# Nanobody mutants against a Pseudomonas Cro/CI family transcriptional regulator

Target, a Cro/CI family transcriptional regulator from Pseudomonas: MEIKLHDYVAKHGQAKAADLLGVTPPSLHMALASGRDIRVVTRRGCVSAYEIRPFPSPAAKKRWEGRP

Starting nanobody, numbered sequentially along the chain: QVQLQESGGGLVQAGGSLRLSCAASGHISSIFIIGWFRQAPGKEREFVGAINWKRGITSYADSVKDRFTISRDNAKNTVYLEMNNLKPEDTAVYYCAAVLEKDFYRSFGNLRFYWGQGTQVTVSS

Structure prediction before any mutation:
């Protein structure tokens, strides 16, 4: 099962979500404020998260042109 | 380096309002997020809310949601915490803290914070 971080936090509450993800509440809130697309995956009792980033990213043009 | 200075604390009656300021100086272009925290006597430091430096996205702790607002004045490199309908339990030293973009990716689960000195807010009933 995969859902957006915001929805995961709404479902479990801030404290529980942070505990389940293994992060501090401040770190969780920084992730929520980051504007990044973070998804939470639950499988066989394991909880993990990852960021979806565009490819190529706005900054990935550095791979080709050195865009700052 | 980045330095933060809080101001605007003071004594206010319950139901009142107060606006705190967090002025940033130094290498401010490296700031990713500014957070507000508070610490009441005998309690652990508690997250209040945060604002994305460039994009303005905010996140708030449930205990202050709908009463507190965080904003930024880009011209002054200052973040504000507007506190409304204050309650005695809001009494604390309020701190702002910066998270730098380089540190966010490197140490997500163990973020490094650059702290201000704190400003006292006292809410009397």
């Amino acid at each position: 099962m995969e859902i957006k971080l915001h929805d995961y936090v709404a479902k479990h509450g801030q404290a529980k979500a942070a505990d389940l993800l293994g992060v501090t509440p401040p770190s969780l809130h920084m992730a929520l404020a980051s504007g990044r697309d973070i998804r939470v995956v639950t499988r066989r009792g394991c909880v993990s998260a990852y960021e979806i980033r565009p490819f190529p990213s706005p900054a990935a043009k550095k791979r080709w042109e050195g865009r700052p | 380096q980045v330095q933060l200075q809080e101001s605007g604390g003071g004594l206010v009656q319950a139901g009142g309002s107060l606006r705190l300021s967090c002025a940033a100086s130094g290498h401010i272009s490296s700031i990713f997020i500014i957070g507000w925290f508070r610490q009441a006597p005998g309690k652990e430091r508690e997250f209040v809310g945060a604002i994305n430096w460039k994009r303005g996205i905010t996140s708030y702790a449930d205990s202050v949601k709908d009463r507190f607002t965080i904003s930024r004045d880009n011209a002054k490199n200052t973040v504000y915490l507007e506190m409304n309908n204050l309650k005695p339990e809001d009494t604390a030293v309020y701190y702002c803290a910066a998270v730098l973009e380089k540190d966010f990716y490197r140490s997500f689960g163990n973020l490094r914070f650059y702290w201000g000195q704190g400003t006292q807010v006292t809410v009397s009933s």

Every structure here, and every gain, loss or tie in binding, is computed rather than measured.

## 1. F32K+F104W

The starting nanobody is our first reference, the design a mutant has to beat. Its Phe32, in CDR1, lies against the target's Ser34 and Arg36, while Phe104, in CDR3, covers those two plus Met30 and Ala31. The mutant's predicted binding parallels that of the reference, so neither swap is kept.

Lys32 finds no lasting partner. Trp104 loses the target's Ala31 but makes a backbone hydrogen bond to Arg36, and the whole binder shifts. Gains and losses may simply cancel.

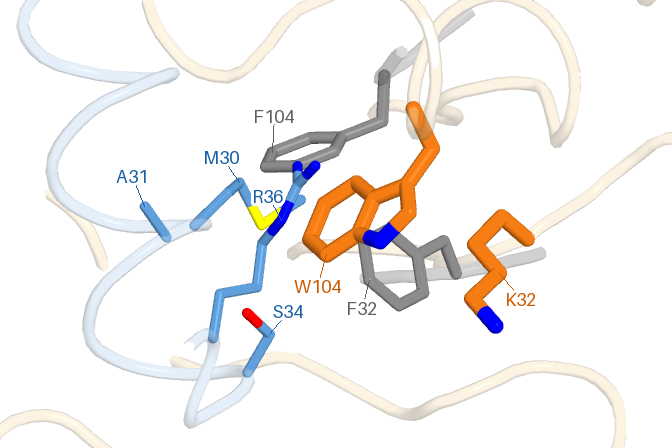
F104W and F32K beside the target's Met30, Ala31, Ser34 and Arg36, with old side chains gray, new ones orange and target residues blue. Each close-up shows one of several predicted models, with close polar atoms joined by dashes; the text counts only contacts that most of the models share.

## 2. I33K+F113L

Ile33 in CDR1 touches the target's Met30, Ala33 and Ser34, and Phe113 in CDR3 rests on its Pro26 and Met30. With these swaps, the reference is expected to remain the better binder.

The mutant cannot be placed reliably on the target, so there are no new contacts to read. A charge on a largely nonpolar patch could be costly, as could losing an aromatic ring.

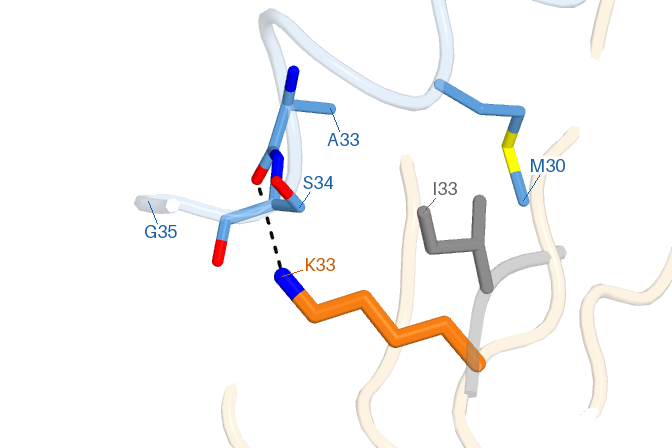
I33K with the target's Met30, Ala33, Ser34 and Gly35.

## 3. N110Q+F113V

In CDR3, Asn110 only grazes the target's Ser27, whereas Phe113 leans on Pro26 and Met30. The prediction is that this pair weakens binding.

No dependable complex emerges. Valine is probably too short to stand in for the ring, though Gln110 may share the blame.

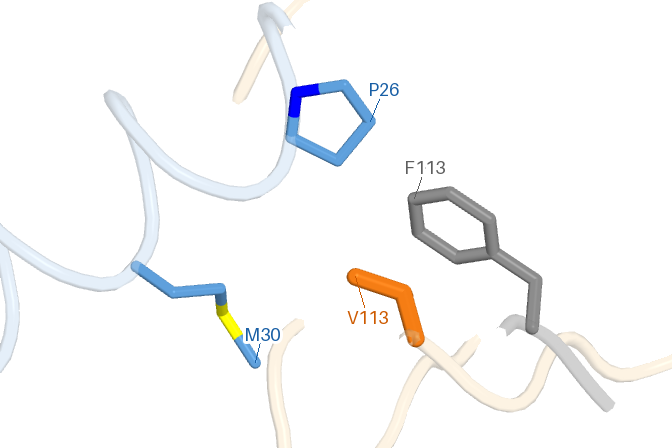
F113V with the target's Pro26 and Met30.

## 4. I57L+F104Y

Ile57 in CDR2 meets the target's Ala33, and Phe104 spans Met30, Ala31, Ser34 and Arg36. Here is what the swaps do to this binder: they lower its predicted affinity.

The binding geometry becomes uncertain. Both changes look conservative, but leucine branches differently from isoleucine, and tyrosine adds a hydroxyl that needs a partner if buried. Either could spoil a close fit.

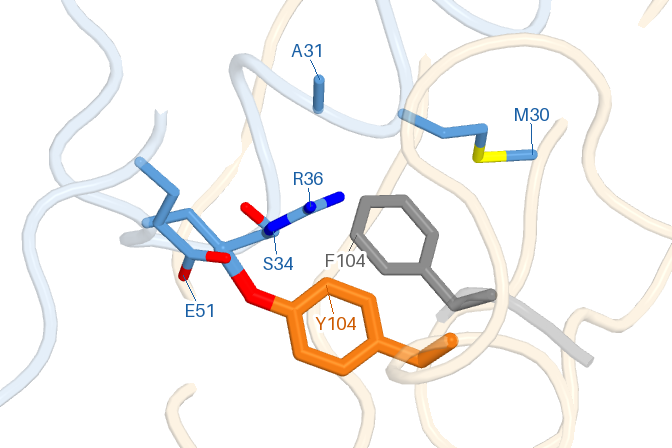
F104Y with the target's Met30, Ala31, Ser34, Arg36 and Glu51.

## 5. I33Y+G35Y

Ile33 sits against the target's Met30, Ala33 and Ser34, and the binder's nearby Gly35 just brushes Met30. In modelled binding, this mutant underperforms the reference.

Its position on the target is unresolved. Two large rings, one where there was no side chain at all, plausibly crowd the space around the target's Met30.

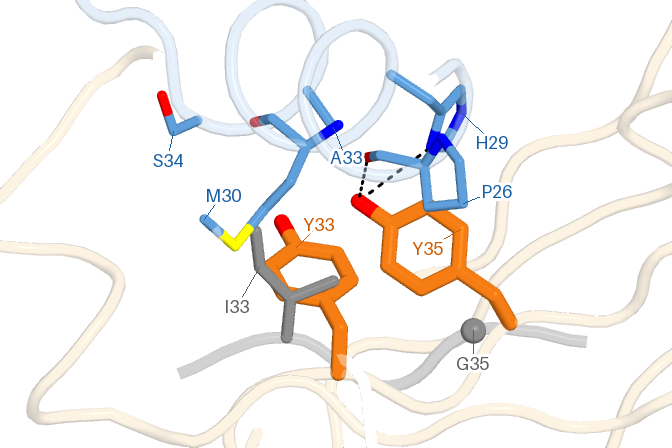
I33Y and G35Y with the target's Pro26, His29, Met30, Ala33 and Ser34.

## 6. I33V+K102R

Ile33 has the same target neighbors, Met30, Ala33 and Ser34, while Lys102 in CDR3 holds no consistent contact. If both swaps are made, the reference is predicted to bind better.

Again there is no trustworthy placement. Charged, larger and smaller replacements for Ile33 have now all lost ground. That suggests isoleucine fits snugly, although each came with a second swap.

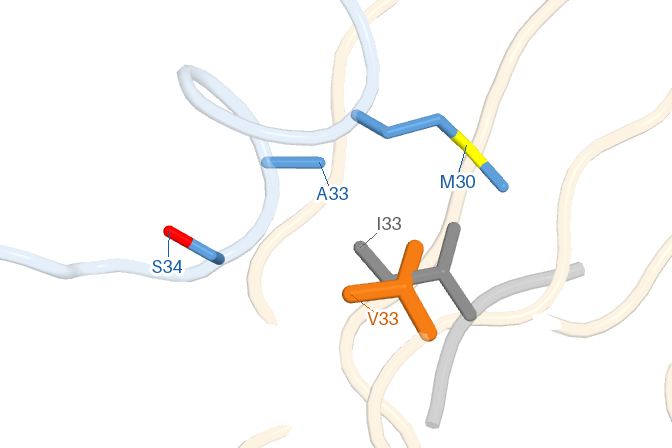
I33V with the target's Met30, Ala33 and Ser34.

## 7. R112P+F113Y

Arg112 in CDR3 has no regular partner on the target, and its neighbor Phe113 touches the target's Pro26 and Met30. The expectation is that these swaps strengthen binding greatly, and the mutant becomes the reference.

Pro112 also stays off the target. Tyr113 keeps Met30 but not Pro26, and the binder's Ser59 now nestles against the target's His29. These small changes do not explain so large a gain. Proline may stiffen CDR3 in a useful shape, or the tyrosine hydroxyl may help indirectly.

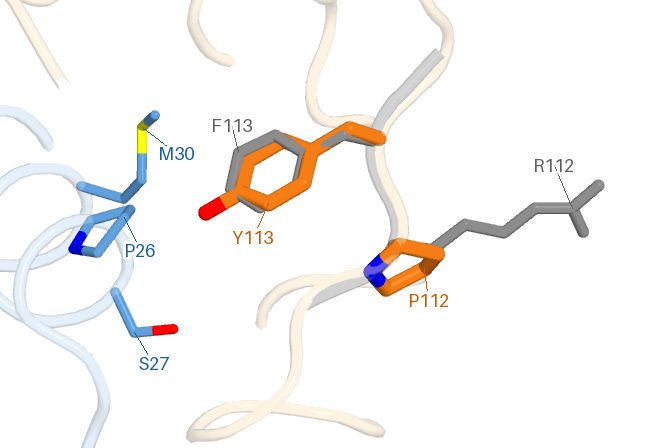
F113Y and R112P with the target's Pro26, Ser27 and Met30.

## 8. S59I+E101D

Ser59 in CDR2 touches and hydrogen-bonds to the target's His29, and Glu101 in CDR3 forms a salt bridge with its Arg36. Together, the swaps lower predicted affinity sharply.

No convincing arrangement is found. Isoleucine cannot replace serine's hydrogen bond, and aspartate has less reach than glutamate, so both polar links may suffer.

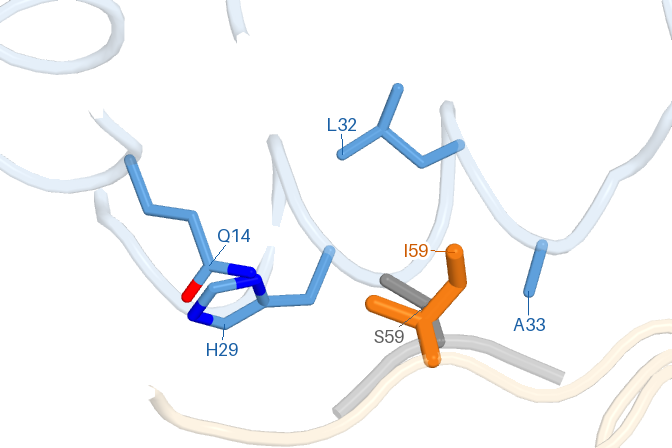
S59I with the target's Gln14, His29, Leu32 and Ala33.

## 9. Y105V+R106Y

In CDR3, Tyr105 lies along the target's Arg36 and hydrogen-bonds to it, while Arg106 has no stable contact. This mutant outperforms the reference in computed binding and takes its place.

Val105 only skims Arg36, and Tyr106 gains no partner. The binder also loses the Glu101 salt bridge and Val99's contact with the target's Met30, but Phe108 gains a backbone hydrogen bond to the target's Ser27. The contacts alone hardly account for the improvement, and CDR3 may be settling into a better shape. The salt bridge appears dispensable, which casts more suspicion on S59I in the previous mutant.

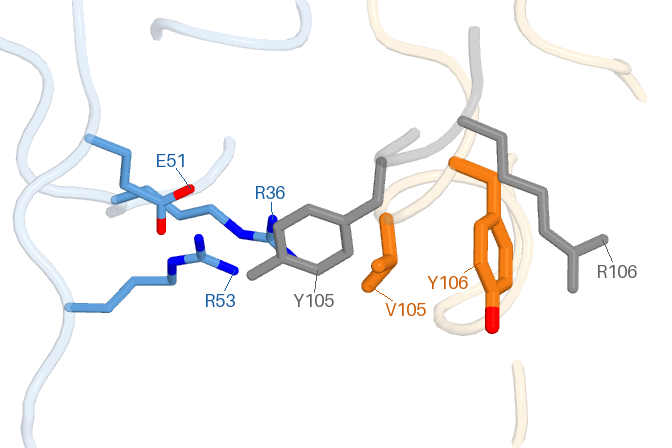
Y105V and R106Y with the target's Arg36, Glu51 and Arg53.

## 10. F108Y+Y113F

Phe108 touches the target's Ala31 and Ile38, with its backbone bonded to Ser27, and Tyr113 rests on Met30. With this exchange, the reference is expected to be much the better binder.

The mutant has no reliable docking position. One ring gains a hydroxyl in nonpolar surroundings while the other loses one, and either change could be responsible.

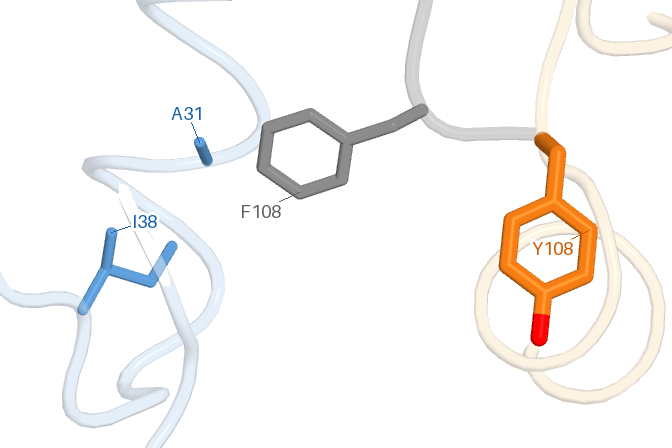
F108Y, laid onto the earlier design's pose, with the target's Ala31 and Ile38.

## 11. F32Y+G109P

Phe32 now contacts just the target's Ser34, and Gly109 in CDR3 makes a backbone hydrogen bond to its Ser27. The prediction is that these swaps strengthen binding, and both are carried into a new reference.

Tyr32 keeps its contact and adds hydrogen bonds to the target's Ser34 backbone and Arg36. Pro109 retains the Ser27 bond and reaches the target's Val23. The binder's Val99 regains Met30, and Phe108 trades its bond to Ser27 for a close contact. A hydroxyl suits this polar edge, and proline may brace the loop, so both swaps could contribute.

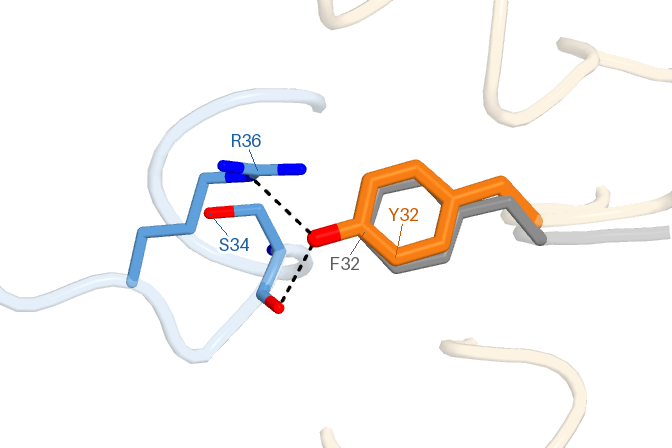
F32Y with the target's Ser34 and Arg36.

## 12. N52V+V99W

Asn52 in CDR2 hydrogen-bonds to the target's backbone at Ala33 and Ser34, and Val99 in CDR3 touches its Met30. The effect on this binder is a steep fall in predicted affinity.

The complex cannot be modelled with confidence. Valine has no polar group to make those bonds, and tryptophan is probably too bulky for the space beside Met30.

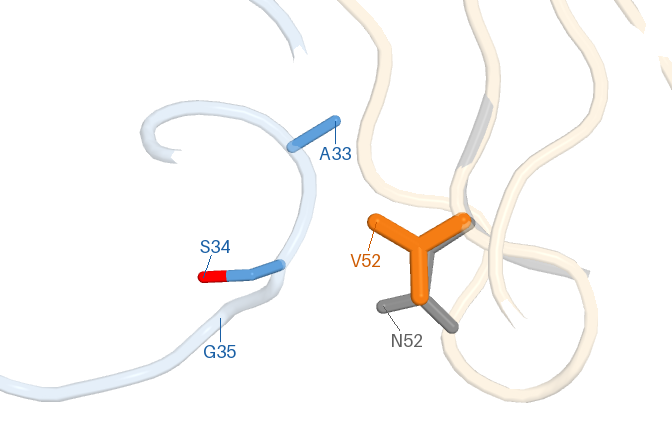
N52V, laid onto the earlier design's pose, with the target's Ala33, Ser34 and Gly35.

## 13. N52D+L111G

Asn52 holds the target's Ala33 and Ser34 backbone, while Leu111 in CDR3 presses on its Met30. The mutant's predicted binding falls far short of the reference.

Its orientation is left in doubt. Asparagine's amide can donate hydrogen bonds to the carbonyls exposed at the end of a helix, which neither charged aspartate nor valine can do. Glycine also removes a nonpolar side chain, so the cause may be shared.

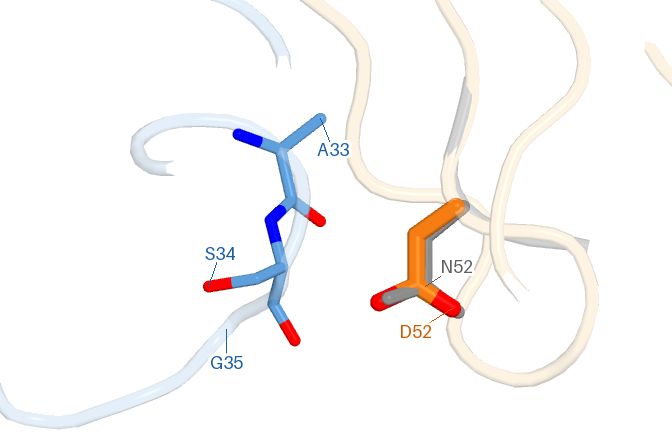
N52D, laid onto the earlier design's pose, with the target's Ala33, Ser34 and Gly35.

## 14. F108L+Y113F

Phe108 lies over the target's Ser27 and Ala31, and Tyr113 against its Met30. If these swaps go in, the reference is expected to bind far better.

No credible binding mode appears. Position 108 may need phenylalanine's exact shape, but both substitutions there have come with Y113F, which could explain the losses by itself.

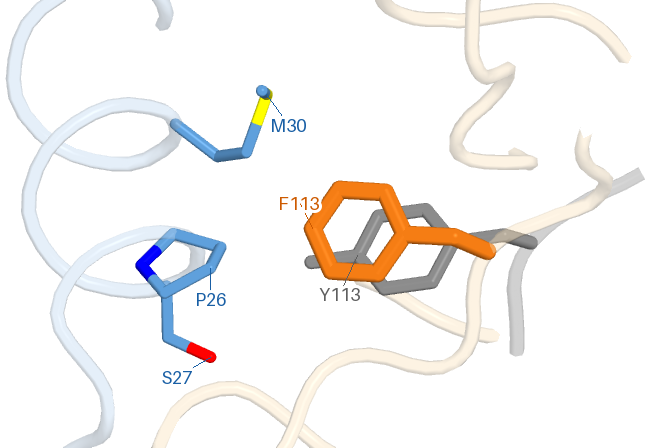
Y113F with the target's Pro26, Ser27 and Met30.

## 15. V99E+Y113F

Val99 and Tyr113 both contact the target's Met30. The calculation suggests that swapping them weakens binding severely.

The mutant again lacks a well-defined position. Glutamate puts a charge against methionine's greasy side chain. Taken with V99W, this hints that position 99 should stay small and nonpolar, though Y113F clouds the reading.

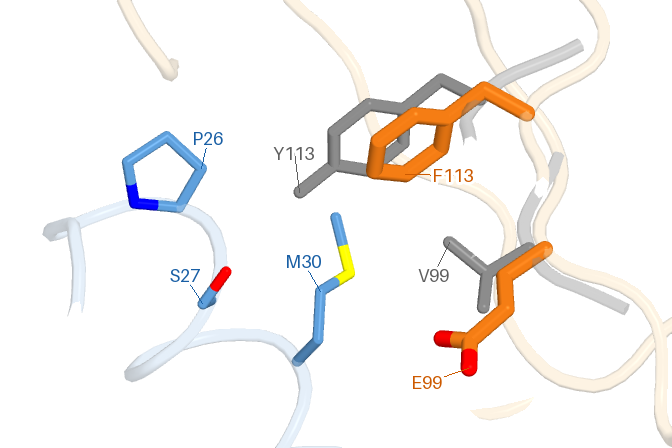
Y113F and V99E, laid onto the earlier design's pose, with the target's Pro26, Ser27 and Met30.

## 16. F104L+F108L

Phe104 covers the target's Met30, Ala31, Ser34 and Arg36, and Phe108 its Ser27 and Ala31. Putting leucine at both lowers predicted affinity by a wide margin.

Leu104 merely brushes Arg36, and Leu108 hardly reaches Ser27. The binder's Ile33 loses the target's Ser34, and Pro109 lets go of Val23 and Ser27. The broad rings seem to support neighboring contacts as well as their own, which hydrophobicity alone does not achieve.

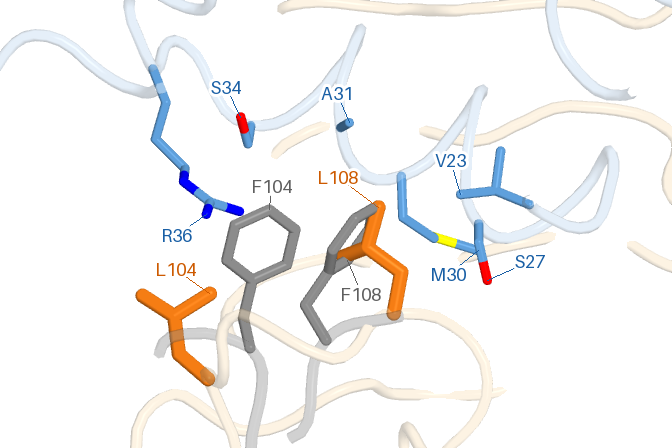
F104L and F108L with the target's Val23, Ser27, Met30, Ala31, Ser34 and Arg36.

## 17. R55P+F104L

Arg55 in CDR2 hydrogen-bonds to the target's Gly35 backbone, and Phe104 spreads across Met30, Ala31, Ser34 and Arg36. This mutant greatly underperforms the reference in modelled binding.

It cannot be positioned with any certainty. Proline gives up arginine's hydrogen-bond donors and may distort CDR2, while leucine at 104 probably covers too little surface, as before.

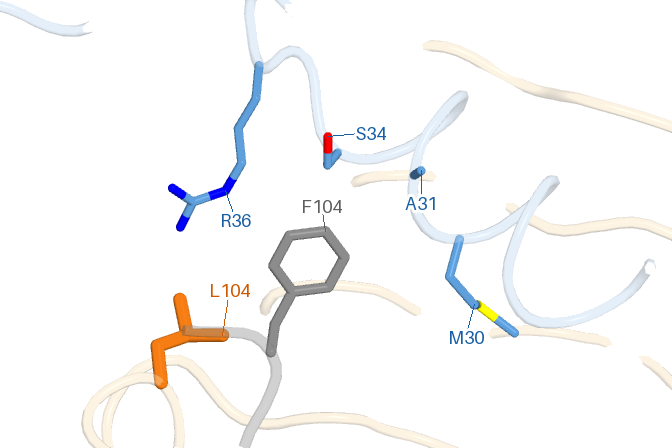
F104L, laid onto the earlier design's pose, with the target's Met30, Ala31, Ser34 and Arg36.

## 18. P109G+Y113F

Pro109 touches the target's Val23 and bonds through its backbone to Ser27, while Tyr113 meets Met30. With both returned to their starting residues, the reference is predicted to be the far stronger binder.

Gly109 keeps the Ser27 bond and Phe113 keeps Met30, but the Val23 contact goes, as does Phe108's contact with Ser27. A more flexible loop may be part of the cost. Every mutant carrying Y113F has also dropped heavily, which points to the hydroxyl, although that swap is never tested alone and no target hydrogen bond explains it.

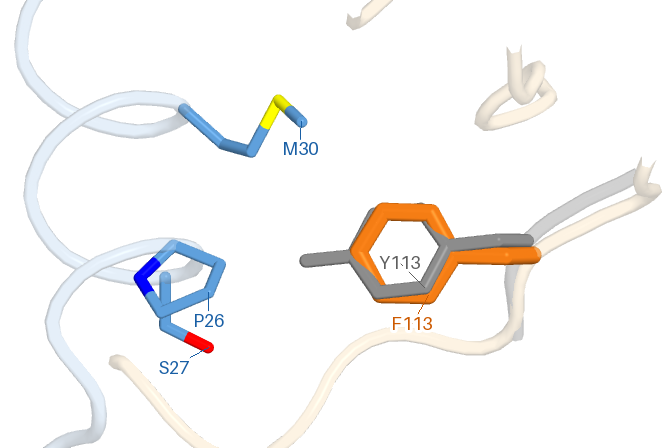
Y113F with the target's Pro26, Ser27 and Met30.

## 19. F104W+L111F

Phe104 contacts the target's Met30, Ala31, Ser34 and Arg36, and Leu111 also adjoins Met30. The expectation is that these swaps weaken binding, so the reference stays.

Trp104 and Phe111 keep the same partners, leaving the loss unexplained by contacts. Tryptophan was tolerated alongside F32K, so Phe111, or the two larger residues together, may crowd the target's Met30.

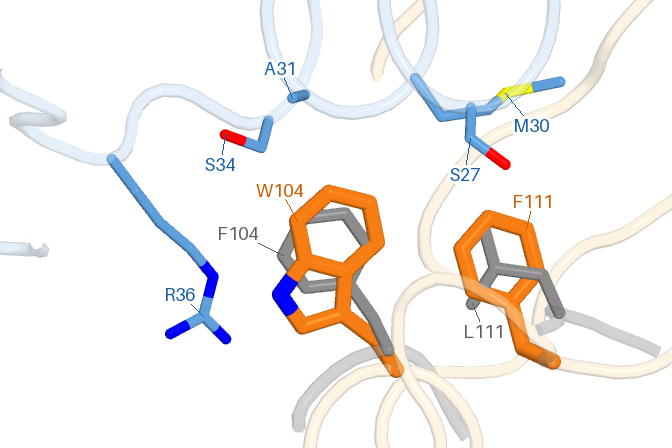
F104W and L111F with the target's Ser27, Met30, Ala31, Ser34 and Arg36.

## The best design and what the target wants

The best design is mutant 11, which carries F32Y+Y105V+R106Y+G109P+R112P+F113Y. It is predicted to bind far better than the starting nanobody, with a confidently modelled interface.

Its sequence: QVQLQESGGGLVQAGGSLRLSCAASGHISSIYIIGWFRQAPGKEREFVGAINWKRGITSYADSVKDRFTISRDNAKNTVYLEMNNLKPEDTAVYYCAAVLEKDFVYSFPNLPYYWGQGTQVTVSS

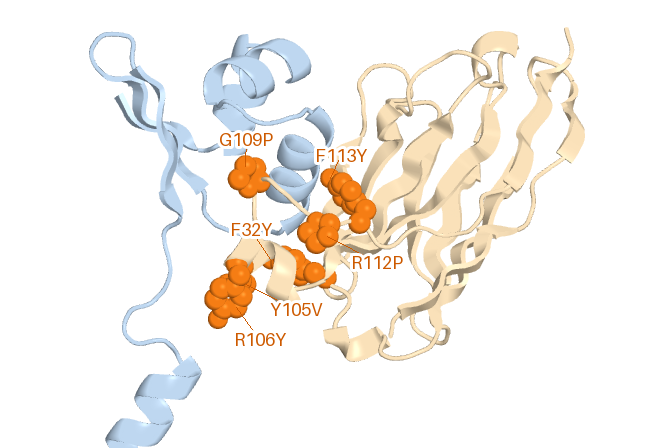
The whole final complex, with the target pale blue, the binder pale orange and side chains that differ from the start as orange spheres.

The predictions favor a close-fitting, mostly nonpolar cradle for the target's helical Met30. The binder builds it from Ile33, Ala50, Val99, Phe104, Leu111 and Tyr113, with framework residues Phe37 and Phe47 also covering the target's Pro26. Aromatic rings are favored at 104, 108 and 113, with phenylalanine at the first two and tyrosine at the last. Positions 33, 99 and 111 appear to suit their existing aliphatic side chains.

Around this core, the models favor well-placed hydrogen bonds. The binder's Asn52 and Arg55 engage the target's backbone from Ala33 to Gly35, Tyr32 reaches its Ser34 and Arg36, Ser59 holds its His29, and Asp62 and the Tyr60 backbone hold its Gln14. Prolines at 109 and 112 accompany predicted gains, perhaps by shaping CDR3, while a salt bridge to the target's Arg36 seems optional.

The predictions argue against charge or extra bulk near the target's Met30, against trading the CDR3 rings for smaller aliphatic residues, and against removing the Asn52 amide or the Ser59 and Tyr113 hydroxyls. Because every mutant carries a pair of swaps, these preferences for single positions remain inferences.